Researcher: The target is a bacterial PB1 domain-containing protein: MSSTRIRIGLSRVCFVRDDWTADFDREAIVAAVDSLRPEYASLGISFELVDEDRTVRVASYSDLLNAVRLSSSKAGLGSPCLGHIIGASAHCDIVEDLKKGIGRLAFAPETIAPDSEFRKVCHNCGCGC

The starting minibinder is: MSVAERLIRRFLEDWFLEMARSPRFRRRDMELMRRFLERVSERYPDLRDVVREIWEEIERAFQ

Computed backbone of the complex, before any changes:
């Protein structure tokens, strides 16, 4: 039986503006991933949540998306940040966006633009951090 | 409806269209999306109407 492992890498975040912050609650992220495990496991898809040894400086929501990286054992996309995978965020809700990114990586990885270098830093889209 | 069909339907309805409307969406992305939607329609006949509706919305958004 072929199986797929989706790795979810979480960086530490450092909010660098006094006048802006956002929710980046690790417990909420873990709970969201755990809520998806049963349905995805029935499809042969498992999740591995990993704390990465890096810190992302965050001045905007697009920077926050760079703190989350996803990879799939089945797709040859490396480990793009969540912003690259989702393209845009409707509500700037990291848990909602994580679920969307997981869905795209699981079901439509061929629709994710494979930048062989992961395009150079994009300050406002979250892609290529 | 199978678990796969429910998850894919939710993905399509909740996010796929929003992603296709992104300002970073390129013509190459449109072809990849079409191929994906065709594959979904072939493998999951119960999703054919949903796929058709989504593709029509994508085409309207990019004309």
């Amino acid at each position: 039986m072929s199986s797929t492992r989706i790795r979810i890498g979480l960086s530490r975040v450092c909010f660098v503006r006094d006048d802006w912050t956002a929710d980046f609650d690790r417990e909420a992220i873990v709970a969201a991933v755990d809520s998806l495990r049963p349905e995805y496991a029935s499809l042969g898809i498992s999740f591995e949540l990993v704390d990465e040894d890096r810190t992302v400086r965050v001045a905007s929501y697009s920077d926050l998306l760079n703190a989350v990286r996803l990879s799939s054992s089945k797709a040859g996309l490396g480990s793009p940040c969540l912003g690259h995978i989702i393209g845009a965020s409707a509500h700037c809700d990291i848990v909602e966006d994580l679920k969307k990114g997981i869905g795209r990586l699981a079901f439509a990885p061929e629709t994710i633009a494979p930048d062989s270098e992961f395009r150079k830093v994009c300050h406002n889209c979250g892609c290529g951090c | 409806m199978s678990v796969a069909e429910r998850l894919i339907r939710r993905f399509l309805e909740d996010w796929f269209l929003e992603m296709a409307r992104s300002p970073r969406f390129r013509r190459r992305d449109m072809e990849l999306m079409r191929r994906f939607l065709e594959r979904v329609s072939e493998r999951y006949p119960d999703l054919r109407d949903v796929v058709r509706e989504i593709w029509e919305e994508i085409e309207r958004a990019f004309q």

Modeller: None of these binders has been made or assayed, so every structure and binding effect is a prediction.

Researcher: What does R6V+I8M+M19E do in the binder's first helix?

Modeller: It scores about level with the start, which remains the running best. Binder E19 replaces packing against target R104 with salt bridges to K100 and R104, while M8 still meets target F107. Lost contacts elsewhere, including binder E18's hydrogen bond to target A90, may offset the new bridges.

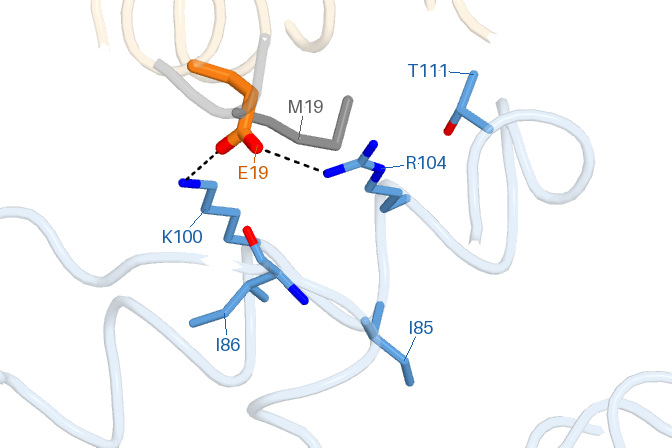
M19E near target K100 and R104, with the old side chain gray, the new one orange and target residues blue. Dashes in these pictures mark polar contacts in a single prediction; the text follows the consensus of the predictions, so the two can differ.

Researcher: And R10K+R26Y+R39F?

Modeller: That mutant is predicted to bind more weakly, with no reliable placement. Originally, binder R10 and R39, on different helices, pair with target E39 and E110. Lysine keeps its charge, but phenylalanine cannot form a salt bridge, which may contribute.

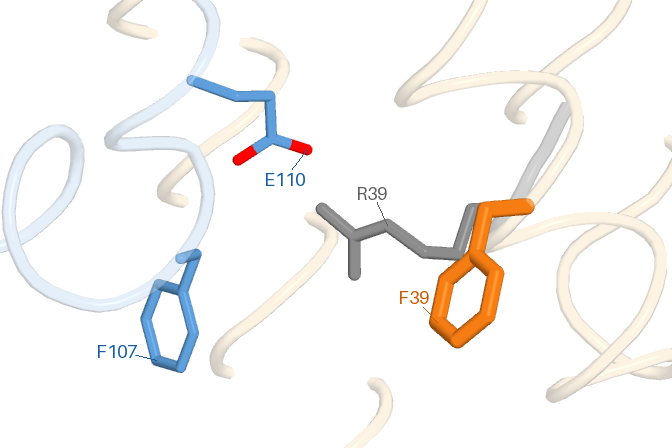
R39F overlaid on the earlier pose, beside target F107 and E110.

Researcher: What about R6N+R26Y+R28W+R39H?

Modeller: It scores far below the start, and its pose is uncertain. Of the replaced arginines, only binder R39 forms a salt bridge, to target E110. Losing that, or so much positive charge overall, could matter.

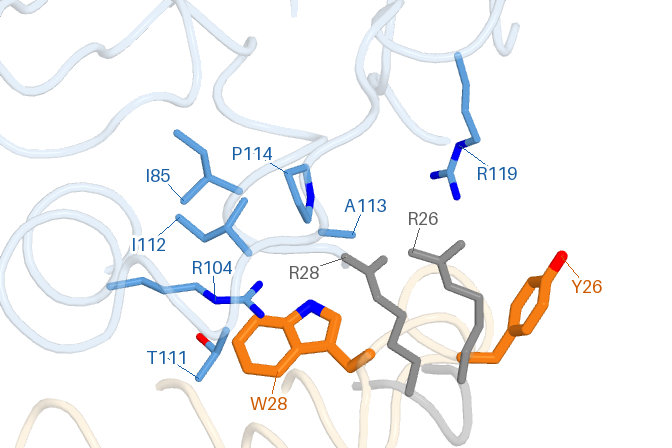
R28W and R26Y overlaid on the earlier pose, near target A113, P114 and R119.

Researcher: How does R10L+F11V+F36Y fare?

Modeller: The calculation strongly disfavors it and finds no dependable pose. Binder F11 normally lies against target G103, R104, F107 and A108. Valine probably covers that patch poorly, and leucine cannot replace binder R10's salt bridge, but the changes are not separated.

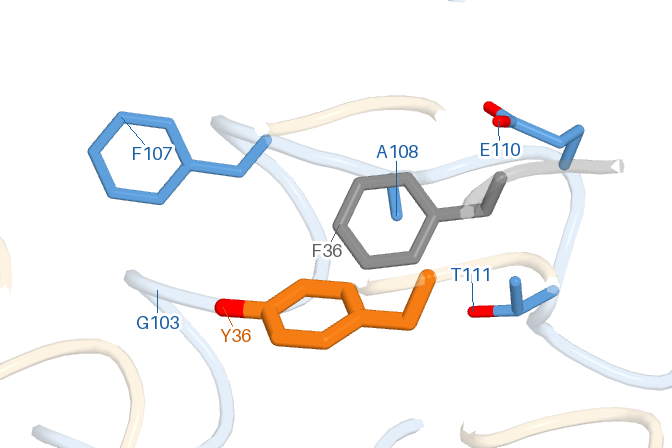
F36Y beside target F107, A108, E110 and T111.

Researcher: And V3N+A4I+D29Y?

Modeller: These changes are predicted to be very harmful. In the start, binder V3 and A4 touch target E39 and L43, while D29 on the second helix has no lasting contact. Added polarity or bulk might disturb the first helix's tip, but no trustworthy pose shows this.

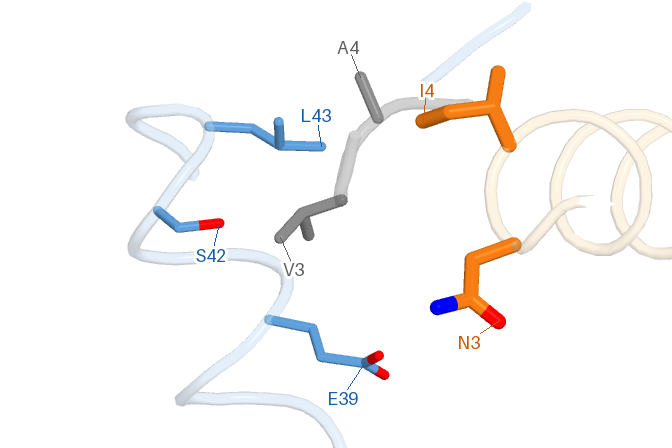
A4I and V3N overlaid on the earlier pose, near target E39, S42 and L43.

Researcher: What happens with L7F+W15F+R28K?

Modeller: Predicted binding is much weaker, and the placement is unresolved. Binder L7 originally nestles among target E39, Y40, L43 and F107, and binder W15 against target I86, K100 and R104. Reshaping both side chains may spoil the first helix's fit.

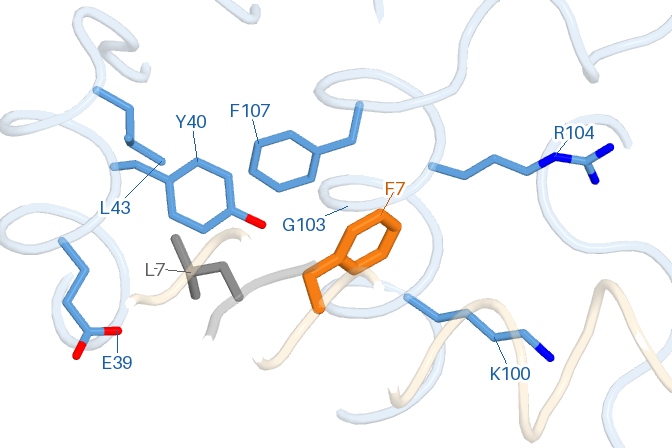
L7F among target E39, Y40, L43 and F107.

Researcher: And with L7A+F11M+E18D+R24E?

Modeller: It falls far below the start, with no convincing pose. Binder L7 and F11 both meet target F107, so shrinking one while removing the other's ring may strip away too much packing.

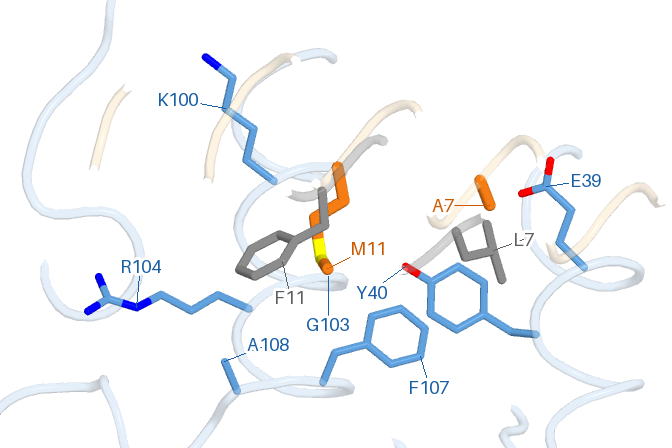
F11M and L7A near target Y40, G103, R104 and F107.

Researcher: How about L7F+W15Y+F16L+R24M?

Modeller: It is disfavored. Binder Y15 adds hydrogen bonds to target R104 and the I86 backbone, but binder F7 leaves target Y40 and L43 for G103 and R104. Binder F11 loses target F107, suggesting that the new ring competes for its space.

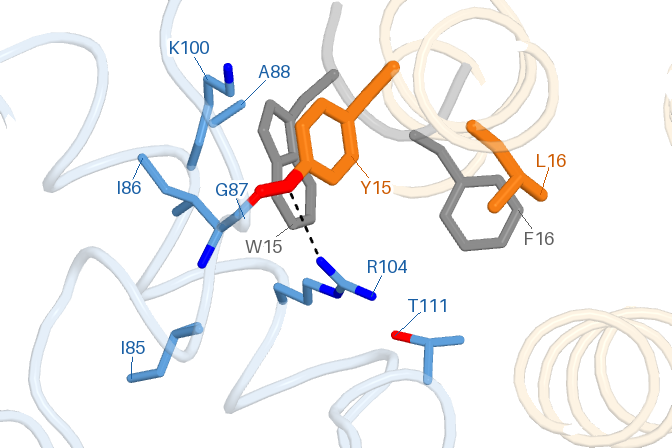
W15Y and F16L near target I86, K100, R104 and T111.

Researcher: What of V3A+L7M+W15Y+F36W?

Modeller: The set is predicted to be harmless but no improvement, so the start stays. Binder M7 keeps leucine's partners, and W36 on the second helix adds a hydrogen bond to target F107's backbone. Binder E18 loses target A90, perhaps cancelling that gain.

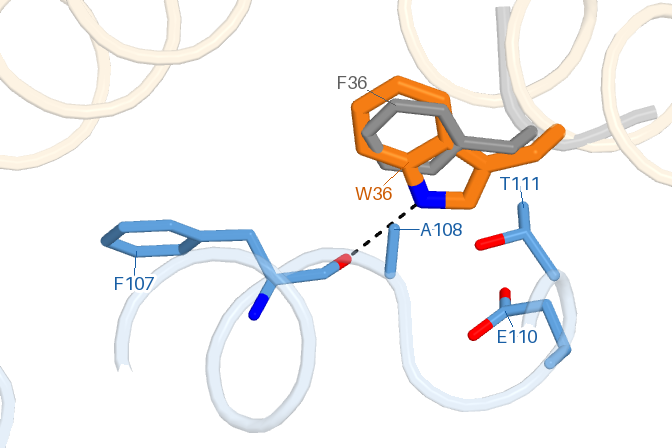
F36W beside target F107, A108, E110 and T111.

Researcher: And R10N+D14E+S22E+R39M?

Modeller: This mutant scores far below the running best and cannot be placed reliably. It removes the binder arginines that pair with target E39 and E110 while adding negative charge, probably a poor match for those acidic residues.

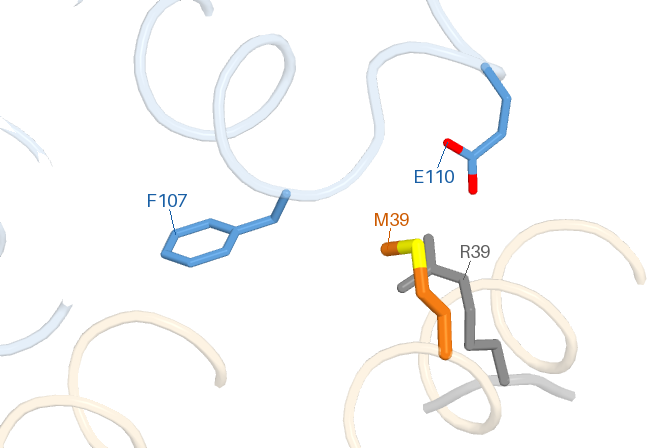
R39M beside target F107 and E110.

Researcher: What does F16T+E18Y+D29Y do?

Modeller: It is predicted to bind much more weakly. Of these binder residues, only E18 has steady contacts in the start, including a salt bridge to target K100. Tyrosine lacks the charge for that, though without a settled pose the explanation is tentative.

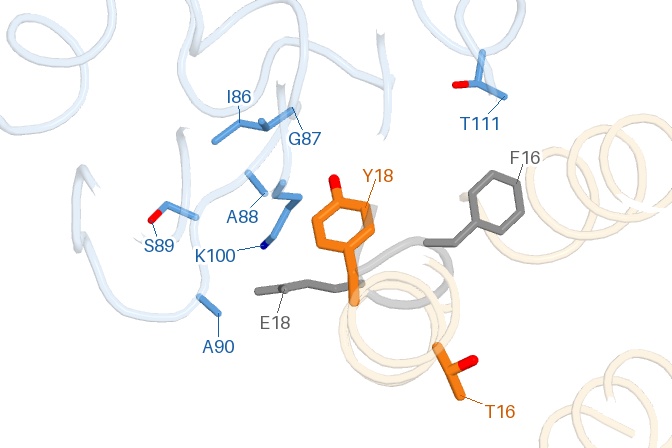
E18Y and F16T near target A90, K100 and T111.

Researcher: And L7A+L32R+F36Y?

Modeller: It scores far above the start and becomes the running best, carrying all three changes forward. On the second helix, binder R32 keeps leucine's contact with target T111, reaches A113 and forms a salt bridge with E117. Binder Y36 retains the ring's packing and hydrogen-bonds to target F107's backbone. These gains plausibly outweigh the reduced reach of binder A7, which touches only target F107. L7A and F36Y each appear in strongly disfavored mutants too, so the accompanying changes matter.

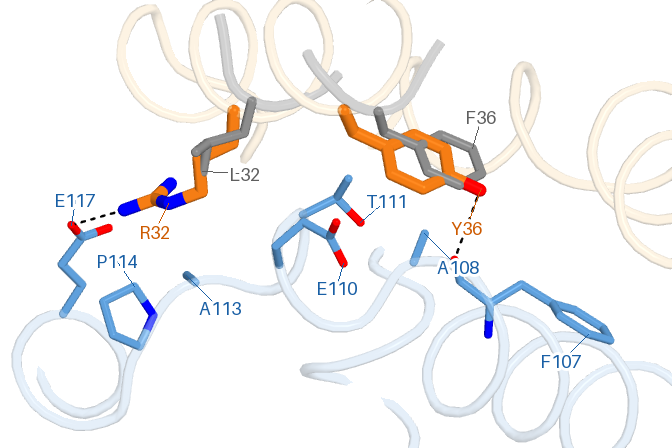
F36Y and L32R near target F107, T111, A113 and E117.

Researcher: From there, what about A4V+I8V+R24N+Y36E?

Modeller: The calculation strongly disfavors it. The pose shifts, and binder E36 pairs with target R104 but gives up F107, A108 and E110. The binder's loop also loses R24's contacts with target G83 and V121. A new salt bridge apparently cannot repay those losses.

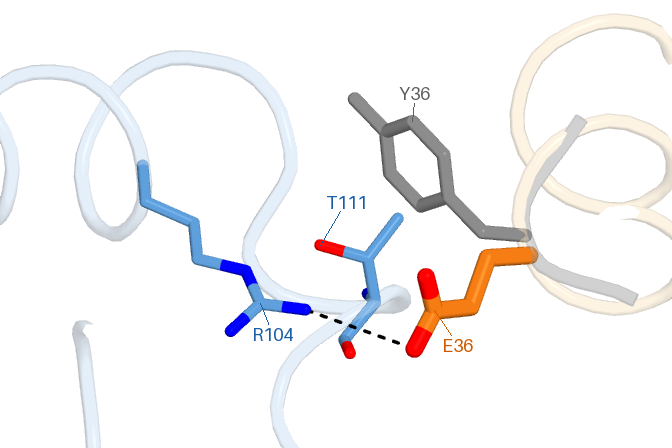
Y36E near target R104 and T111, with the old binder overlaid on the new pose.

Researcher: And E18A+M19Y+R28Y?

Modeller: Weaker binding is predicted. Binder E18 and R28 lose their salt bridges to target K100 and E117, and the pose moves. Binder Y19 also fails to reproduce methionine's packing against target K100 and R104, perhaps because a rigid ring adapts less readily.

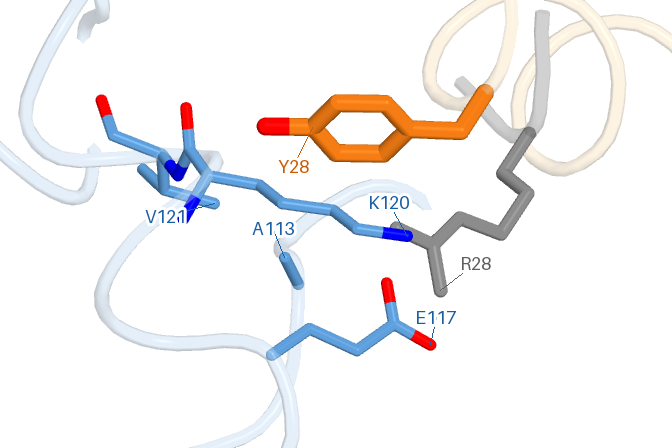
R28Y near target A113 and E117.

Researcher: How does F11A+R26F+R32K compare?

Modeller: It scores below the running best and adopts a different pose. Binder A11 retains only target R104, while binder K32 merely grazes target E110 and lacks the bridge to E117. Positive charge alone may be insufficient there, although losing the F11 ring could also drive the rearrangement.

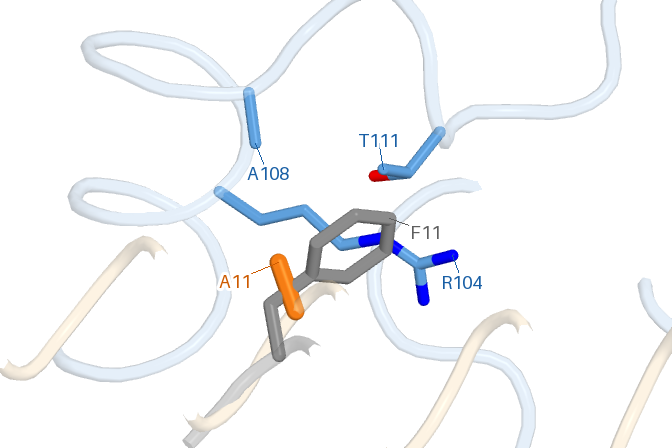
F11A near target R104, A108 and T111, with the old binder overlaid on the new pose.

Researcher: What about I8W+M19Y+R39S?

Modeller: The combination is predicted to be harmful. Binder W8 gains no partner beyond target F107, tyrosine at 19 again makes only glancing contact, and S39 cannot keep the salt bridge to target E110. Either loss could contribute.

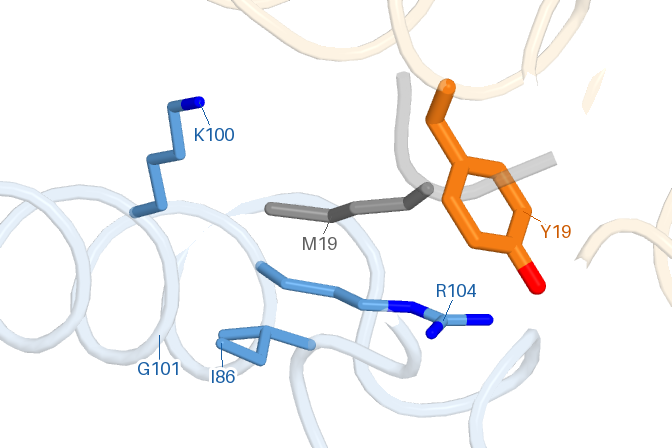
M19Y near target I86, K100 and R104.

Researcher: And A7M+W15Y+E18D+R24T?

Modeller: This mutant is predicted to bind more tightly and becomes the running best, with all four changes kept. Binder M7 reaches target E39, Y40 and L43 as well as F107. Binder Y15 and D18 both keep target K100, and the shorter acid no longer sits close to target E96. In the binder's loop, T24 still touches target V121. Fuller packing and less repulsion are plausible reasons, but neither is isolated.

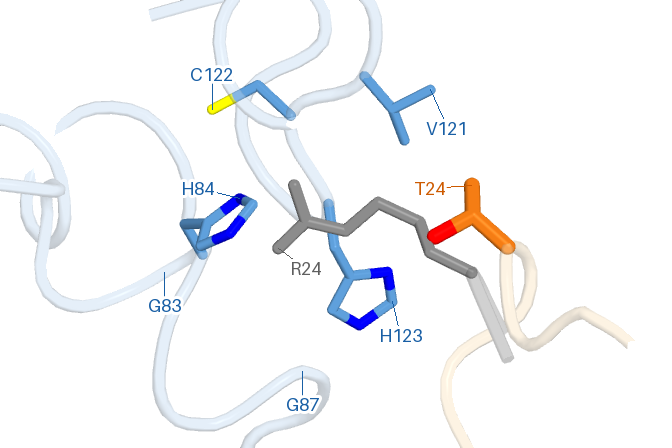
R24T near target G83, V121 and H123.

Researcher: What does I8L+F11D+S22Q+R32S do to that design?

Modeller: It is strongly disfavored, leaving no credible pose. Binder D11 puts a charge where a ring lay against target F107 and A108, and binder S32 cannot form a salt bridge to target E117. Both are likely costs.

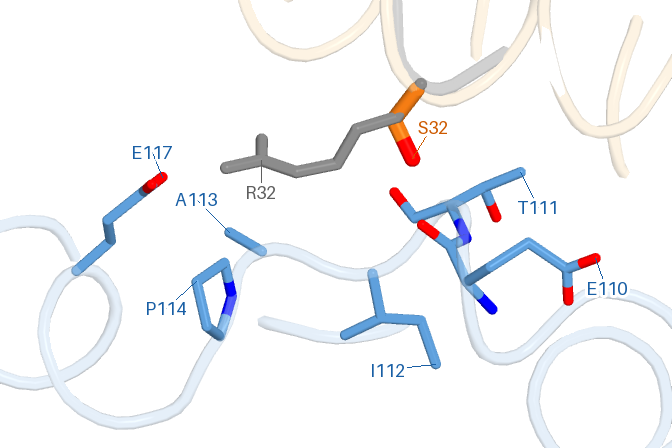
R32S overlaid on the earlier pose, near target T111, A113 and E117.

Researcher: And V3L+M7F+Y15V+D18S?

Modeller: It scores far below the running best. Binder L3, F7 and V15 keep their predecessors' partners, but S18 loses the salt bridge to target K100. Binder M19 also loses that lysine, and binder I8 loses target F107. These losses may only partly explain so large a drop.

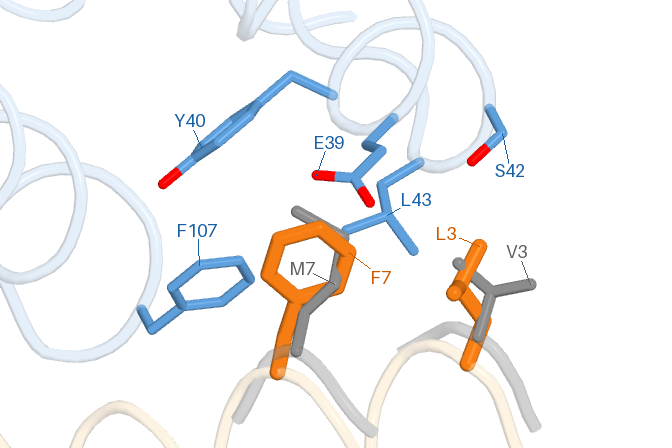
M7F and V3L near target E39, Y40, L43 and F107.

Researcher: Which design is best overall?

Modeller: The one carrying L7M+W15Y+E18D+R24T+L32R+F36Y, which scores far above the start and has a confidently predicted interface: MSVAERMIRRFLEDYFLDMARSPTFRRRDMERMRRYLERVSERYPDLRDVVREIWEEIERAFQ

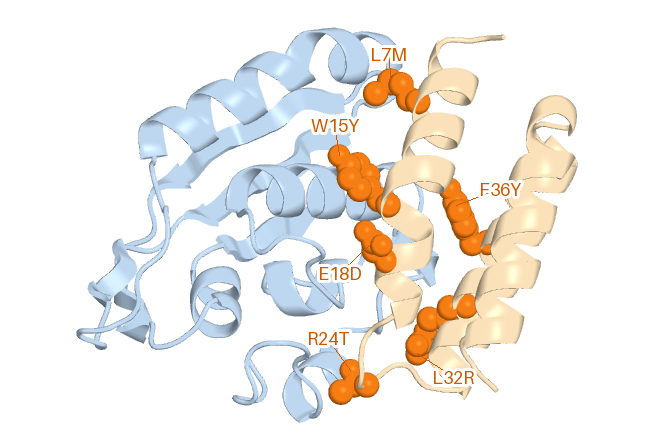
The final complex, with the target pale blue, the binder pale orange and side chains that differ from the start as orange spheres.

Researcher: So what does this target want from a binder?

Modeller: The predictions favor nonpolar packing around target F107, supplied by a flexible methionine at binder position 7, phenylalanine at 11 and a tyrosine at 36 that also hydrogen-bonds to the target backbone. Around that core they favor complementary charges: binder R10 with target E39, an acid at binder 18 with target K100, binder R39 with target E110, and binder R28 and R32 with target E117. Binder M19 adds packing against target K100 and R104.

Because the changes come in groups, individual preferences remain inferences. Still, the calculations argue against removing the rings at binder positions 11 and 36, placing phenylalanine at 7 or tyrosine at 19, and neutralizing the side chains that form those salt bridges.